# Mutating a nanobody against a DUF222 domain-containing protein

The target is a DUF222 domain-containing protein from Actinomycetota: MEAPQHMRALERANLVRLARAELKRAIARGDMEASEVVADCPWETESMTISELLTSQRRWGRTRARKFLMPLSLNENKQLGTLTSRQRRLLATELATRSTSRETLAV

The starting nanobody, numbered sequentially along its chain: QLQLVESGGGLVQAGGSLRLSCTASGSVSEMGWFRQGPGKEREFVAVIRIKIGLIYYVDSVKGRFTISRDNAKNTLYLQMNSLKSEDTAVYYCAAGIYPSEFFDYWGKGTRVTVSS

In silico complex, binder last:
Amino acid sequence: MEAPQHMRALERANLVRLARAELKRAIARGDMEASEVVADCPWETESMTISELLTSQRRWGRTRARKFLMPLSLNENKQLGTLTSRQRRLLATELATRSTSRETLAV
Amino acid sequence: QLQLVESGGGLVQAGGSLRLSCTASGSVSEMGWFRQGPGKEREFVAVIRIKIGLIYYVDSVKGRFTISRDNAKNTLYLQMNSLKSEDTAVYYCAAGIYPSEFFDYWGKGTRVTVSS
Repeated sequence: MEAPQHMRALERANLVRLARAELKRAIARGDMEASEVVADCPWETESMTISELLTSQRRWGRTRARKFLMPLSLNENKQLGTLTSRQRRLLATELATRSTSRETLAV
Repeated sequence: QLQLVESGGGLVQAGGSLRLSCTASGSVSEMGWFRQGPGKEREFVAVIRIKIGLIYYVDSVKGRFTISRDNAKNTLYLQMNSLKSEDTAVYYCAAGIYPSEFFDYWGKGTRVTVSS
């Protein structure tokens, strides 16, 4: 009888589902910043869309998320795991800027 | 090669408690406990993401099991209270290392038997 070597597909899917739900709750509570999630892209978030992440934040609805993304030219349906390095830096930086600049009007 | 050594398994009566330990031979980015009961598929029990500090439990153990970690000793603990016969399983420690995404390193397991 040999020790397990790898996670099985169903086992992984169940863990990812539960971990993603808890991550969203942490974002909503303010215990985790969306910018950190974009920058680190933990394995449970690879298949999350940008829209799903943004709307996990308190007081972020779909309209606010779309307005935030428009000047960045990022598709709201793009998955976090598929962001290029440039897109990842851009999104994370803009999210971090918004969190330190309460409701700043952009030019 | 990262190695994981579990201990603390044994025989316990229903309603009792056990504390499992798992020591990693090096730095890890995440650790967790998984279990496989007789004739069942392996399931995760509890996972900790060390960098971001998030802890996840399978619903069947919430409120009864507590995961914790001693960072200085690279040791993960699972405190199991109010044990039920359904908790009978081989418990595996598992770990992941940055930049790996998942639990690629596994211990040999420690057997927990809960008698009625």

Every structure and binding outcome described here is a computational prediction, not a measurement.

## Around the target's Met32, Glu22 and Cys41

The first mutant changes the binder's Ile52 to Val, shortening a side chain that rests against the target's Met32. Predicted binding is about the same, so the starting design remains the incumbent, the best so far. Valine still reaches Met32, which suggests that isoleucine's extra carbon is dispensable.

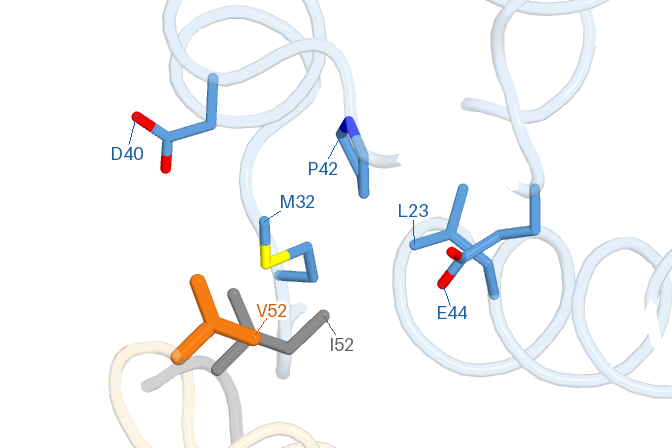
Ile52 to Val, with the old side chain in gray, the new one in orange and target residues, including Leu23 and Met32, in blue. Only one of the repeated predictions is pictured each time, with dashes for its possible hydrogen bonds; some don't hold up in repeat predictions, and the text doesn't count them.

Next comes Tyr56 to Lys. The tyrosine lies against the target's Ala19 and Glu22 and hydrogen-bonds to its Glu44. This mutant is expected to be a weaker binder. It cannot be placed reliably on the target, but a flexible, charged chain may be a poor substitute for a flat ring, even with acidic neighbors.

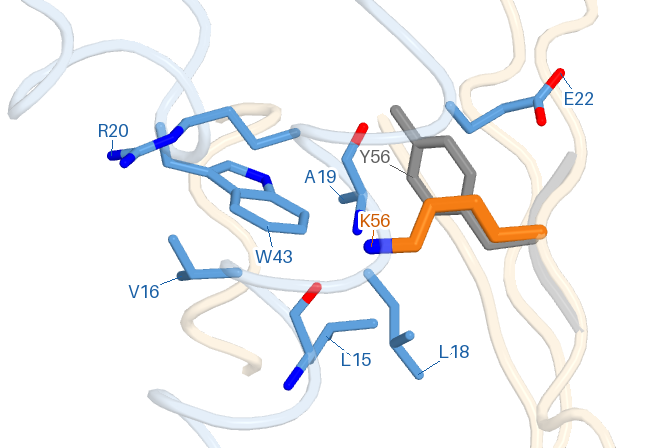
Tyr56 to Lys, overlaid on the incumbent's pose near target Ala19 and Glu22.

Ser100 to Arg replaces a binder residue that makes no consistent contact with the target. The mutant comes out far ahead in the prediction and becomes the incumbent. In a shifted pose, arginine lies against the target's Cys41, forms a salt bridge with Glu46 and hydrogen-bonds to the backbone of Gly81. Its reach and hydrogen-bond donors probably outweigh any repulsion from the target's nearby Arg88.

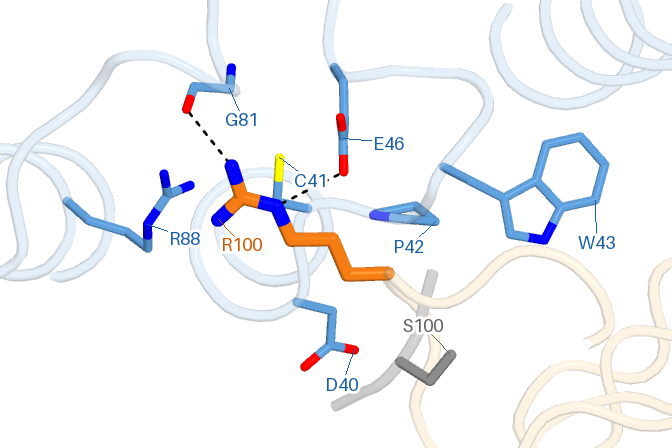
Ser100 to Arg near target Cys41, Glu46, Gly81 and Arg88, with the old binder overlaid on the new pose.

## The target's N-terminal region and Trp43

Phe102 to Leu removes a ring nestled among the target's Met7, Arg12, Leu15 and Trp43. The change is predicted to impair binding. Leucine loses touch with Leu15 while keeping the other neighbors, so it may fill this largely hydrophobic site less well, though that lost contact need not be the cause.

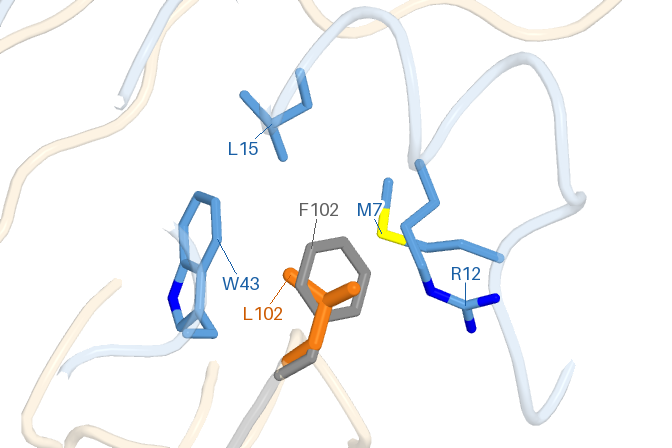
Phe102 to Leu among target Met7, Arg12, Leu15 and Trp43.

The binder's Asp104 has no stable partner on the target. Changing Asp104 to Tyr is computed to be unfavorable. Tyrosine only grazes the target's Gln5, while the pose shifts and the binder's Glu41 leaves target Arg8. The bulky ring may disturb the fit while adding little of its own.

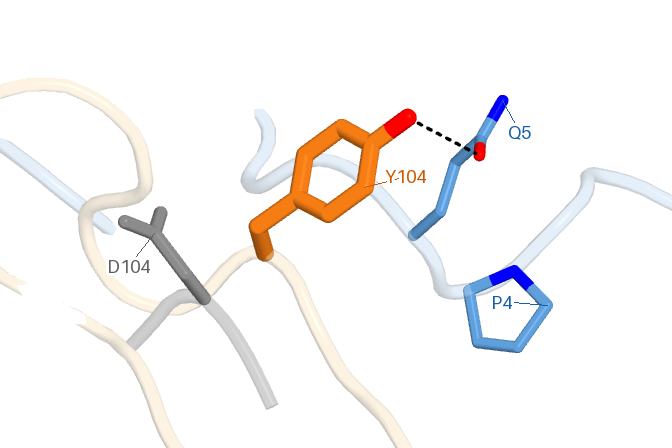
Asp104 to Tyr beside target Pro4 and Gln5.

A combined mutant carries Glu30 to Asp, Tyr56 to Arg, Arg100 to Thr and Glu101 to Leu. In the incumbent, Glu30 hydrogen-bonds to the target's Trp43 and Glu101 brushes it, while Tyr56 covers target Ala19 and Glu22 and Arg100 pairs with target Glu46. The result is expected to be a much weaker binder. No reliable pose emerges, and the blame cannot be assigned to any one mutation.

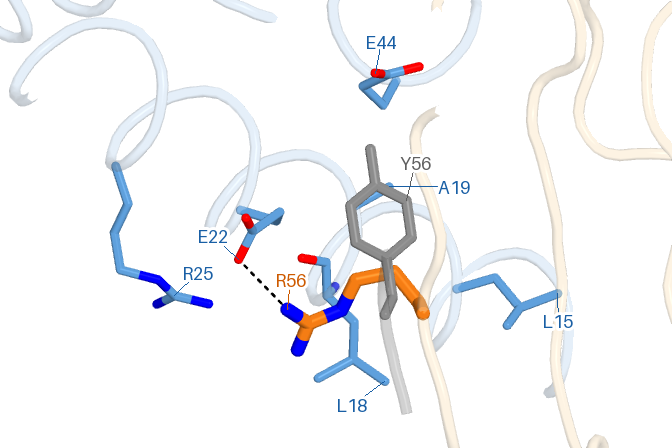
Tyr56 to Arg from the combined mutant, with target Ala19, Glu22 and Glu44.

Tyr56 to Phe removes just the hydroxyl that bonds to the target's Glu44. The prediction is essentially level, and the incumbent keeps its tyrosine. Phenylalanine still covers the target's Ala19 and Glu22 and also meets Leu15, suggesting that the ring matters more than the hydrogen bond.

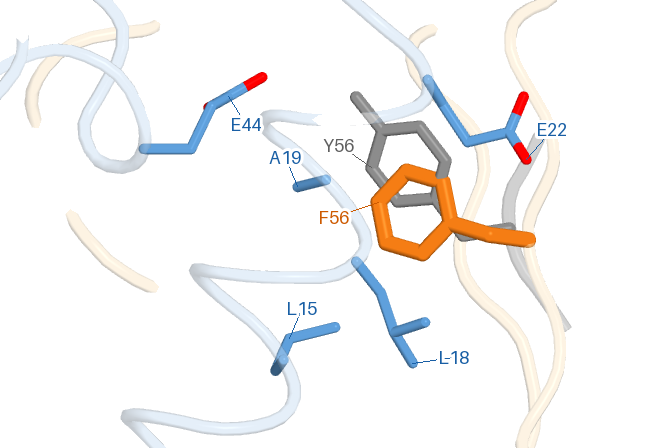
Tyr56 to Phe near target Leu15, Ala19, Glu22 and Glu44.

Pro99 to Ile, Arg100 to Ile, Glu101 to Gln and Phe103 to Ile together rewrite the binder's third binding loop. Pro99 sits against the target's Asp40 and Pro42, with a backbone-to-backbone hydrogen bond to Trp43. Arg100 engages target Cys41 and Glu46, while Glu101 and Phe103 touch Trp43. This mutant falls far behind in the prediction. It docks differently, with Ile100 in the site that Phe102 held and Ile99 and Ile103 near the target's N-terminus. The loop seems to have lost its alignment with the target.

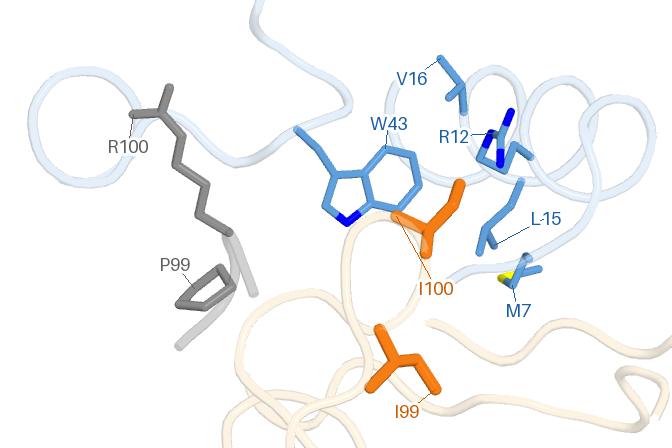
Arg100 to Ile and Pro99 to Ile near target Met7, Arg12, Leu15 and Trp43, with the old binder overlaid on the new pose.

Asp104 to Met returns to a binder position with no lasting target contact. It is expected to hurt binding badly. Methionine only skims the target's Gln5, while elsewhere the binder's Phe34 loses target Leu15 and its Glu41 loses target Arg8. The harm may be indirect, but these contacts do not explain its size.

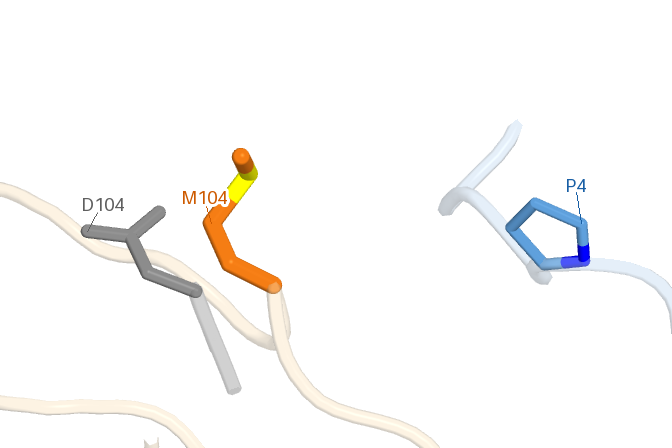
Asp104 to Met beside target Pro4.

Tyr56 to Arg now appears alone, replacing the ring that lies over the target's Ala19 and Glu22. It is predicted to impair binding severely. Arginine forms a salt bridge with target Glu44 and reaches Leu23 and Met32, but the pose shifts and the binder's Glu30 lets go of target Trp43. As with lysine, a complementary charge apparently cannot replace aromatic packing here.

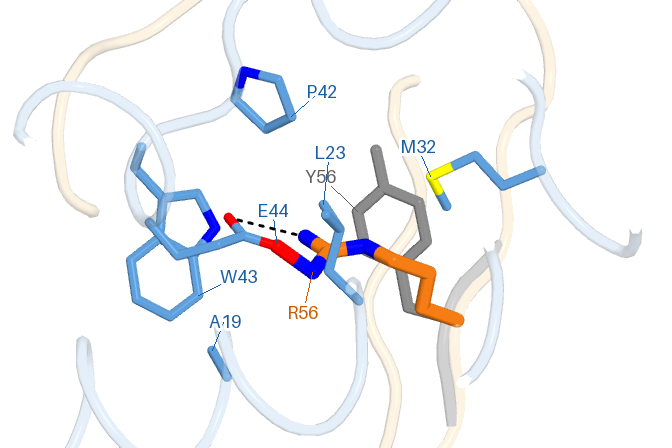
Tyr56 to Arg near target Leu23, Met32 and Glu44, with the old binder overlaid on the new pose.

## The target's Asp40 to Glu44 stretch and its neighbors

Another mutant combines Lys51 to Arg, Leu54 to Glu, Arg100 to Met and Phe102 to Val. On the target, Lys51 brushes Glu36 and Asp40, Leu54 rests on Leu23 and Ala26, Arg100 pairs with Glu46, and Phe102 sits by Leu15 and Trp43. The combination is computed to be strongly unfavorable, and its placement is uncertain. Putting a charge against a hydrophobic patch could contribute, as could losing the arginine or the ring.

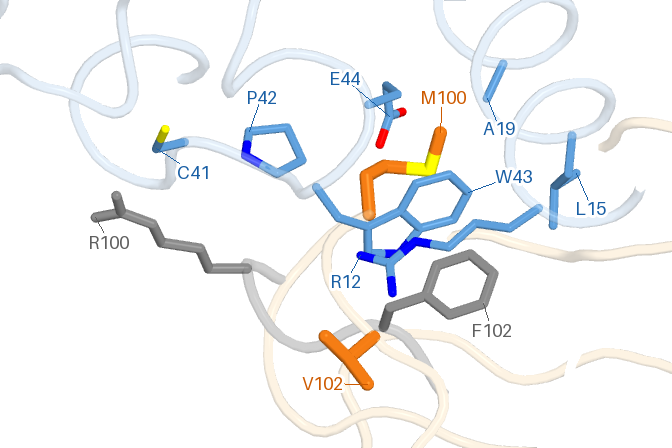
Arg100 to Met and Phe102 to Val, overlaid on the incumbent's pose near target Leu15, Cys41 and Trp43.

Lys51 to Ser, Pro99 to Ser, Arg100 to Lys and Phe103 to Trp also come as a set. The old residues line one stretch of the target: Lys51 lightly at Asp40, Pro99 at Pro42, Arg100 at Cys41 and Glu46, and Phe103 at Trp43. A far weaker binder is expected. With no dependable pose, contacts cannot say why, although keeping a positive charge at position 100 does not rescue this set.

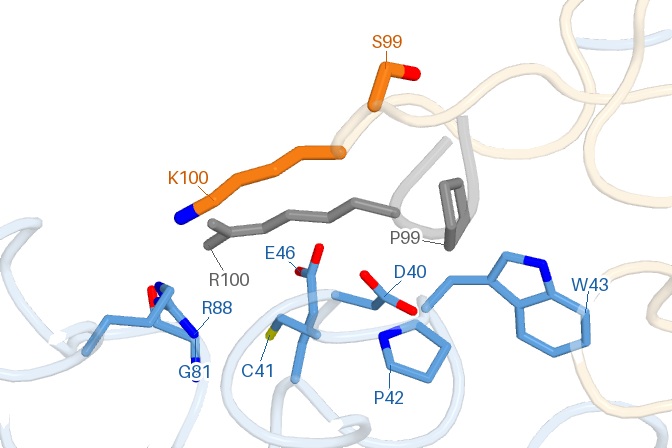
Arg100 to Lys and Pro99 to Ser, overlaid on the incumbent's pose near target Pro42, Trp43 and Glu46.

The next mutant joins Glu30 to Asp, Gly96 to Asn, Pro99 to Val and Asp104 to Asn. Glu30 and the backbone of Pro99 hydrogen-bond to the target's Trp43, while Gly96 and Asp104 lack steady partners. The set is predicted to improve binding, and all four mutations pass into the new incumbent.

Asp30 and Val99 preserve the bonds to Trp43, Asn96 just reaches it, and Asn104 stays clear of the target. The binder's Tyr56 loses its bond to target Glu44. These contacts do not explain the gain, and no single mutation can take the credit.

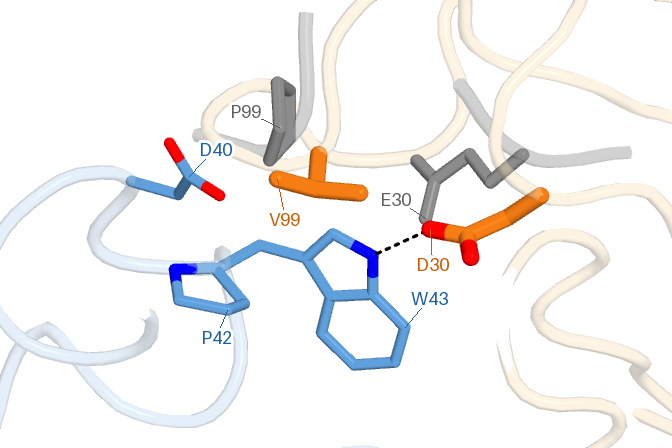
Pro99 to Val and Glu30 to Asp beside target Asp40, Pro42 and Trp43.

Phe102 to Ile puts a branched side chain where the ring meets the target's Met7, Arg12, Leu15 and Trp43. It is computed to be roughly neutral, so phenylalanine stays. Like leucine, isoleucine loses Leu15, which means that contact cannot explain their different outcomes. Side-chain shape or the changed incumbent may be responsible.

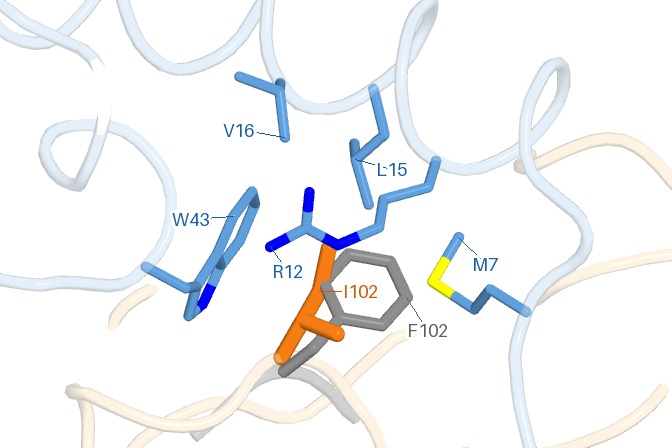
Phe102 to Ile among target Met7, Arg12, Leu15 and Trp43.

Arg49 to Val, Leu54 to Val, Asn96 to His and Arg100 to Tyr arrive together. Arg49 forms a salt bridge with target Glu44, Leu54 lies along target Glu22, Leu23 and Ala26, and Asn96 grazes target Trp43. In this incumbent, Arg100 bonds to the backbone of target Ala39. The mutant comes out far behind in the prediction. Tyr100 hydrogen-bonds to target Arg88, but the Glu44 salt bridge is gone, the pose shifts, and the binder's Phe34 and Phe44 both leave target Leu15. Those losses plausibly outweigh the new bond.

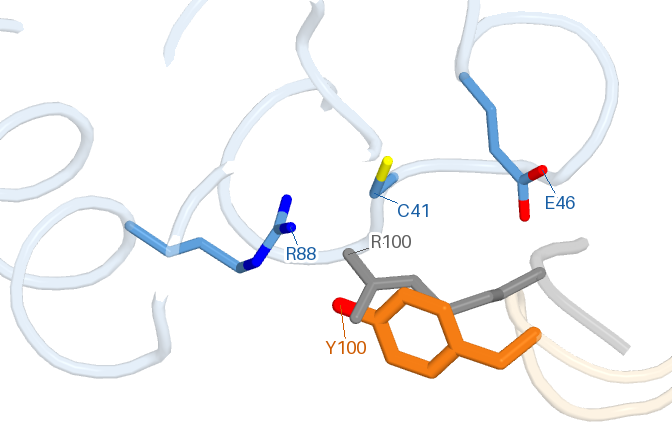
Arg100 to Tyr near target Cys41, Glu46 and Arg88, with the old binder overlaid on the new pose.

Arg49 to Lys alters a residue that touches the target's Pro42 and pairs with its Glu44. Little change in binding is expected, and the incumbent stands. Lysine gives up Pro42 but keeps the salt bridge, so either positive side chain seems to serve.

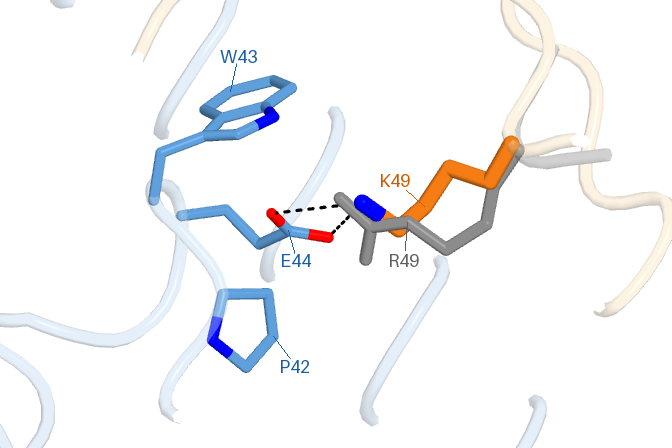
Arg49 to Lys beside target Pro42, Trp43 and Glu44.

Arg100 to Met, on its own, replaces the side chain that bonds to the backbone of target Ala39 and sits near target Arg88. The swap is expected to hurt binding. Methionine makes only glancing contact with the target from Asp40 to Trp43, suggesting that length without arginine's polar tip is not enough.

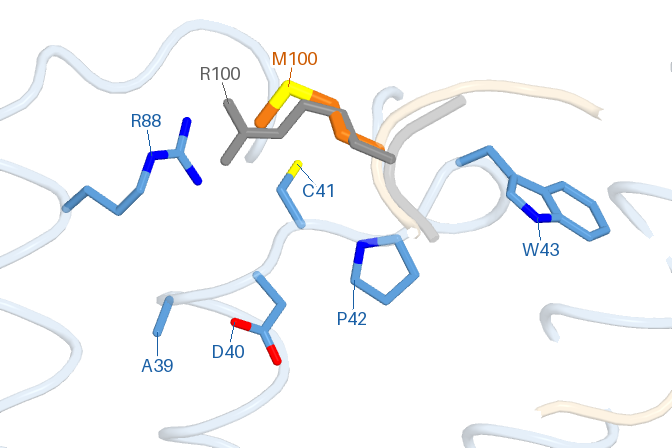
Arg100 to Met near target Ala39, Asp40, Cys41 and Arg88.

Asp30 to Glu, Asn96 to Met, Arg100 to Lys and Phe102 to Asp make up another mutant. Asp30, Asn96 and Phe102 all touch the target's Trp43, and Arg100 bonds to its Ala39. Together the changes are predicted to impair binding greatly. No trustworthy pose results, but burying aspartate near the target's Met7 and Leu15 would probably be costly, since a charged group must shed water to enter such a site.

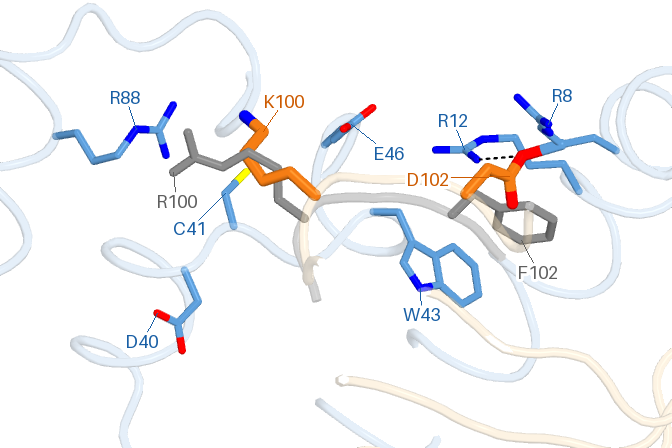
Arg100 to Lys and Phe102 to Asp with target Arg12, Cys41, Trp43 and Glu46.

## The interface as a whole

The best design carries Ser100 to Arg, Glu30 to Asp, Gly96 to Asn, Pro99 to Val and Asp104 to Asn. It is expected to be a much stronger binder than the starting nanobody, and its interface is modelled with confidence.

Its sequence is: QLQLVESGGGLVQAGGSLRLSCTASGSVSDMGWFRQGPGKEREFVAVIRIKIGLIYYVDSVKGRFTISRDNAKNTLYLQMNSLKSEDTAVYYCAANIYVREFFNYWGKGTRVTVSS

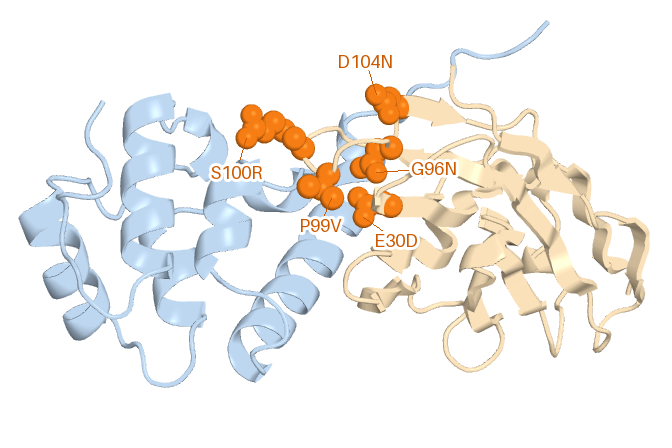
The final complex, with the target in pale blue, the binder in pale orange and side chains that differ from the start as orange spheres.

The predictions favor a binder that covers the target's Leu15 and Trp43 with hydrophobic side chains. The binder's Phe34, Phe44, Val47, Phe102 and Phe103 all meet Leu15, and the last two also meet Trp43, which hydrogen-bonds to the binder's Asp30 and Val99 backbone. Of these hydrophobic positions, only 102 is varied alone: isoleucine is tolerated in one background, while leucine falls behind in another. Further along, the binder's Ile52 (or valine) rests on target Met32, and its Leu54 on target Leu23 and Ala26.

The clearest predicted preferences in the binder are for an aromatic ring at 56, either tyrosine or phenylalanine, and arginine at 100, where it can reach the target's backbone. Arginine or lysine suits position 49, opposite target Glu44. The predictions argue against a positive charge at 56, serine or methionine at 100, and large hydrophobic side chains at 104, where small, polar aspartate or asparagine fits. Acidic residues at 54 and 102 also look unpromising, though that evidence comes only from combined mutants.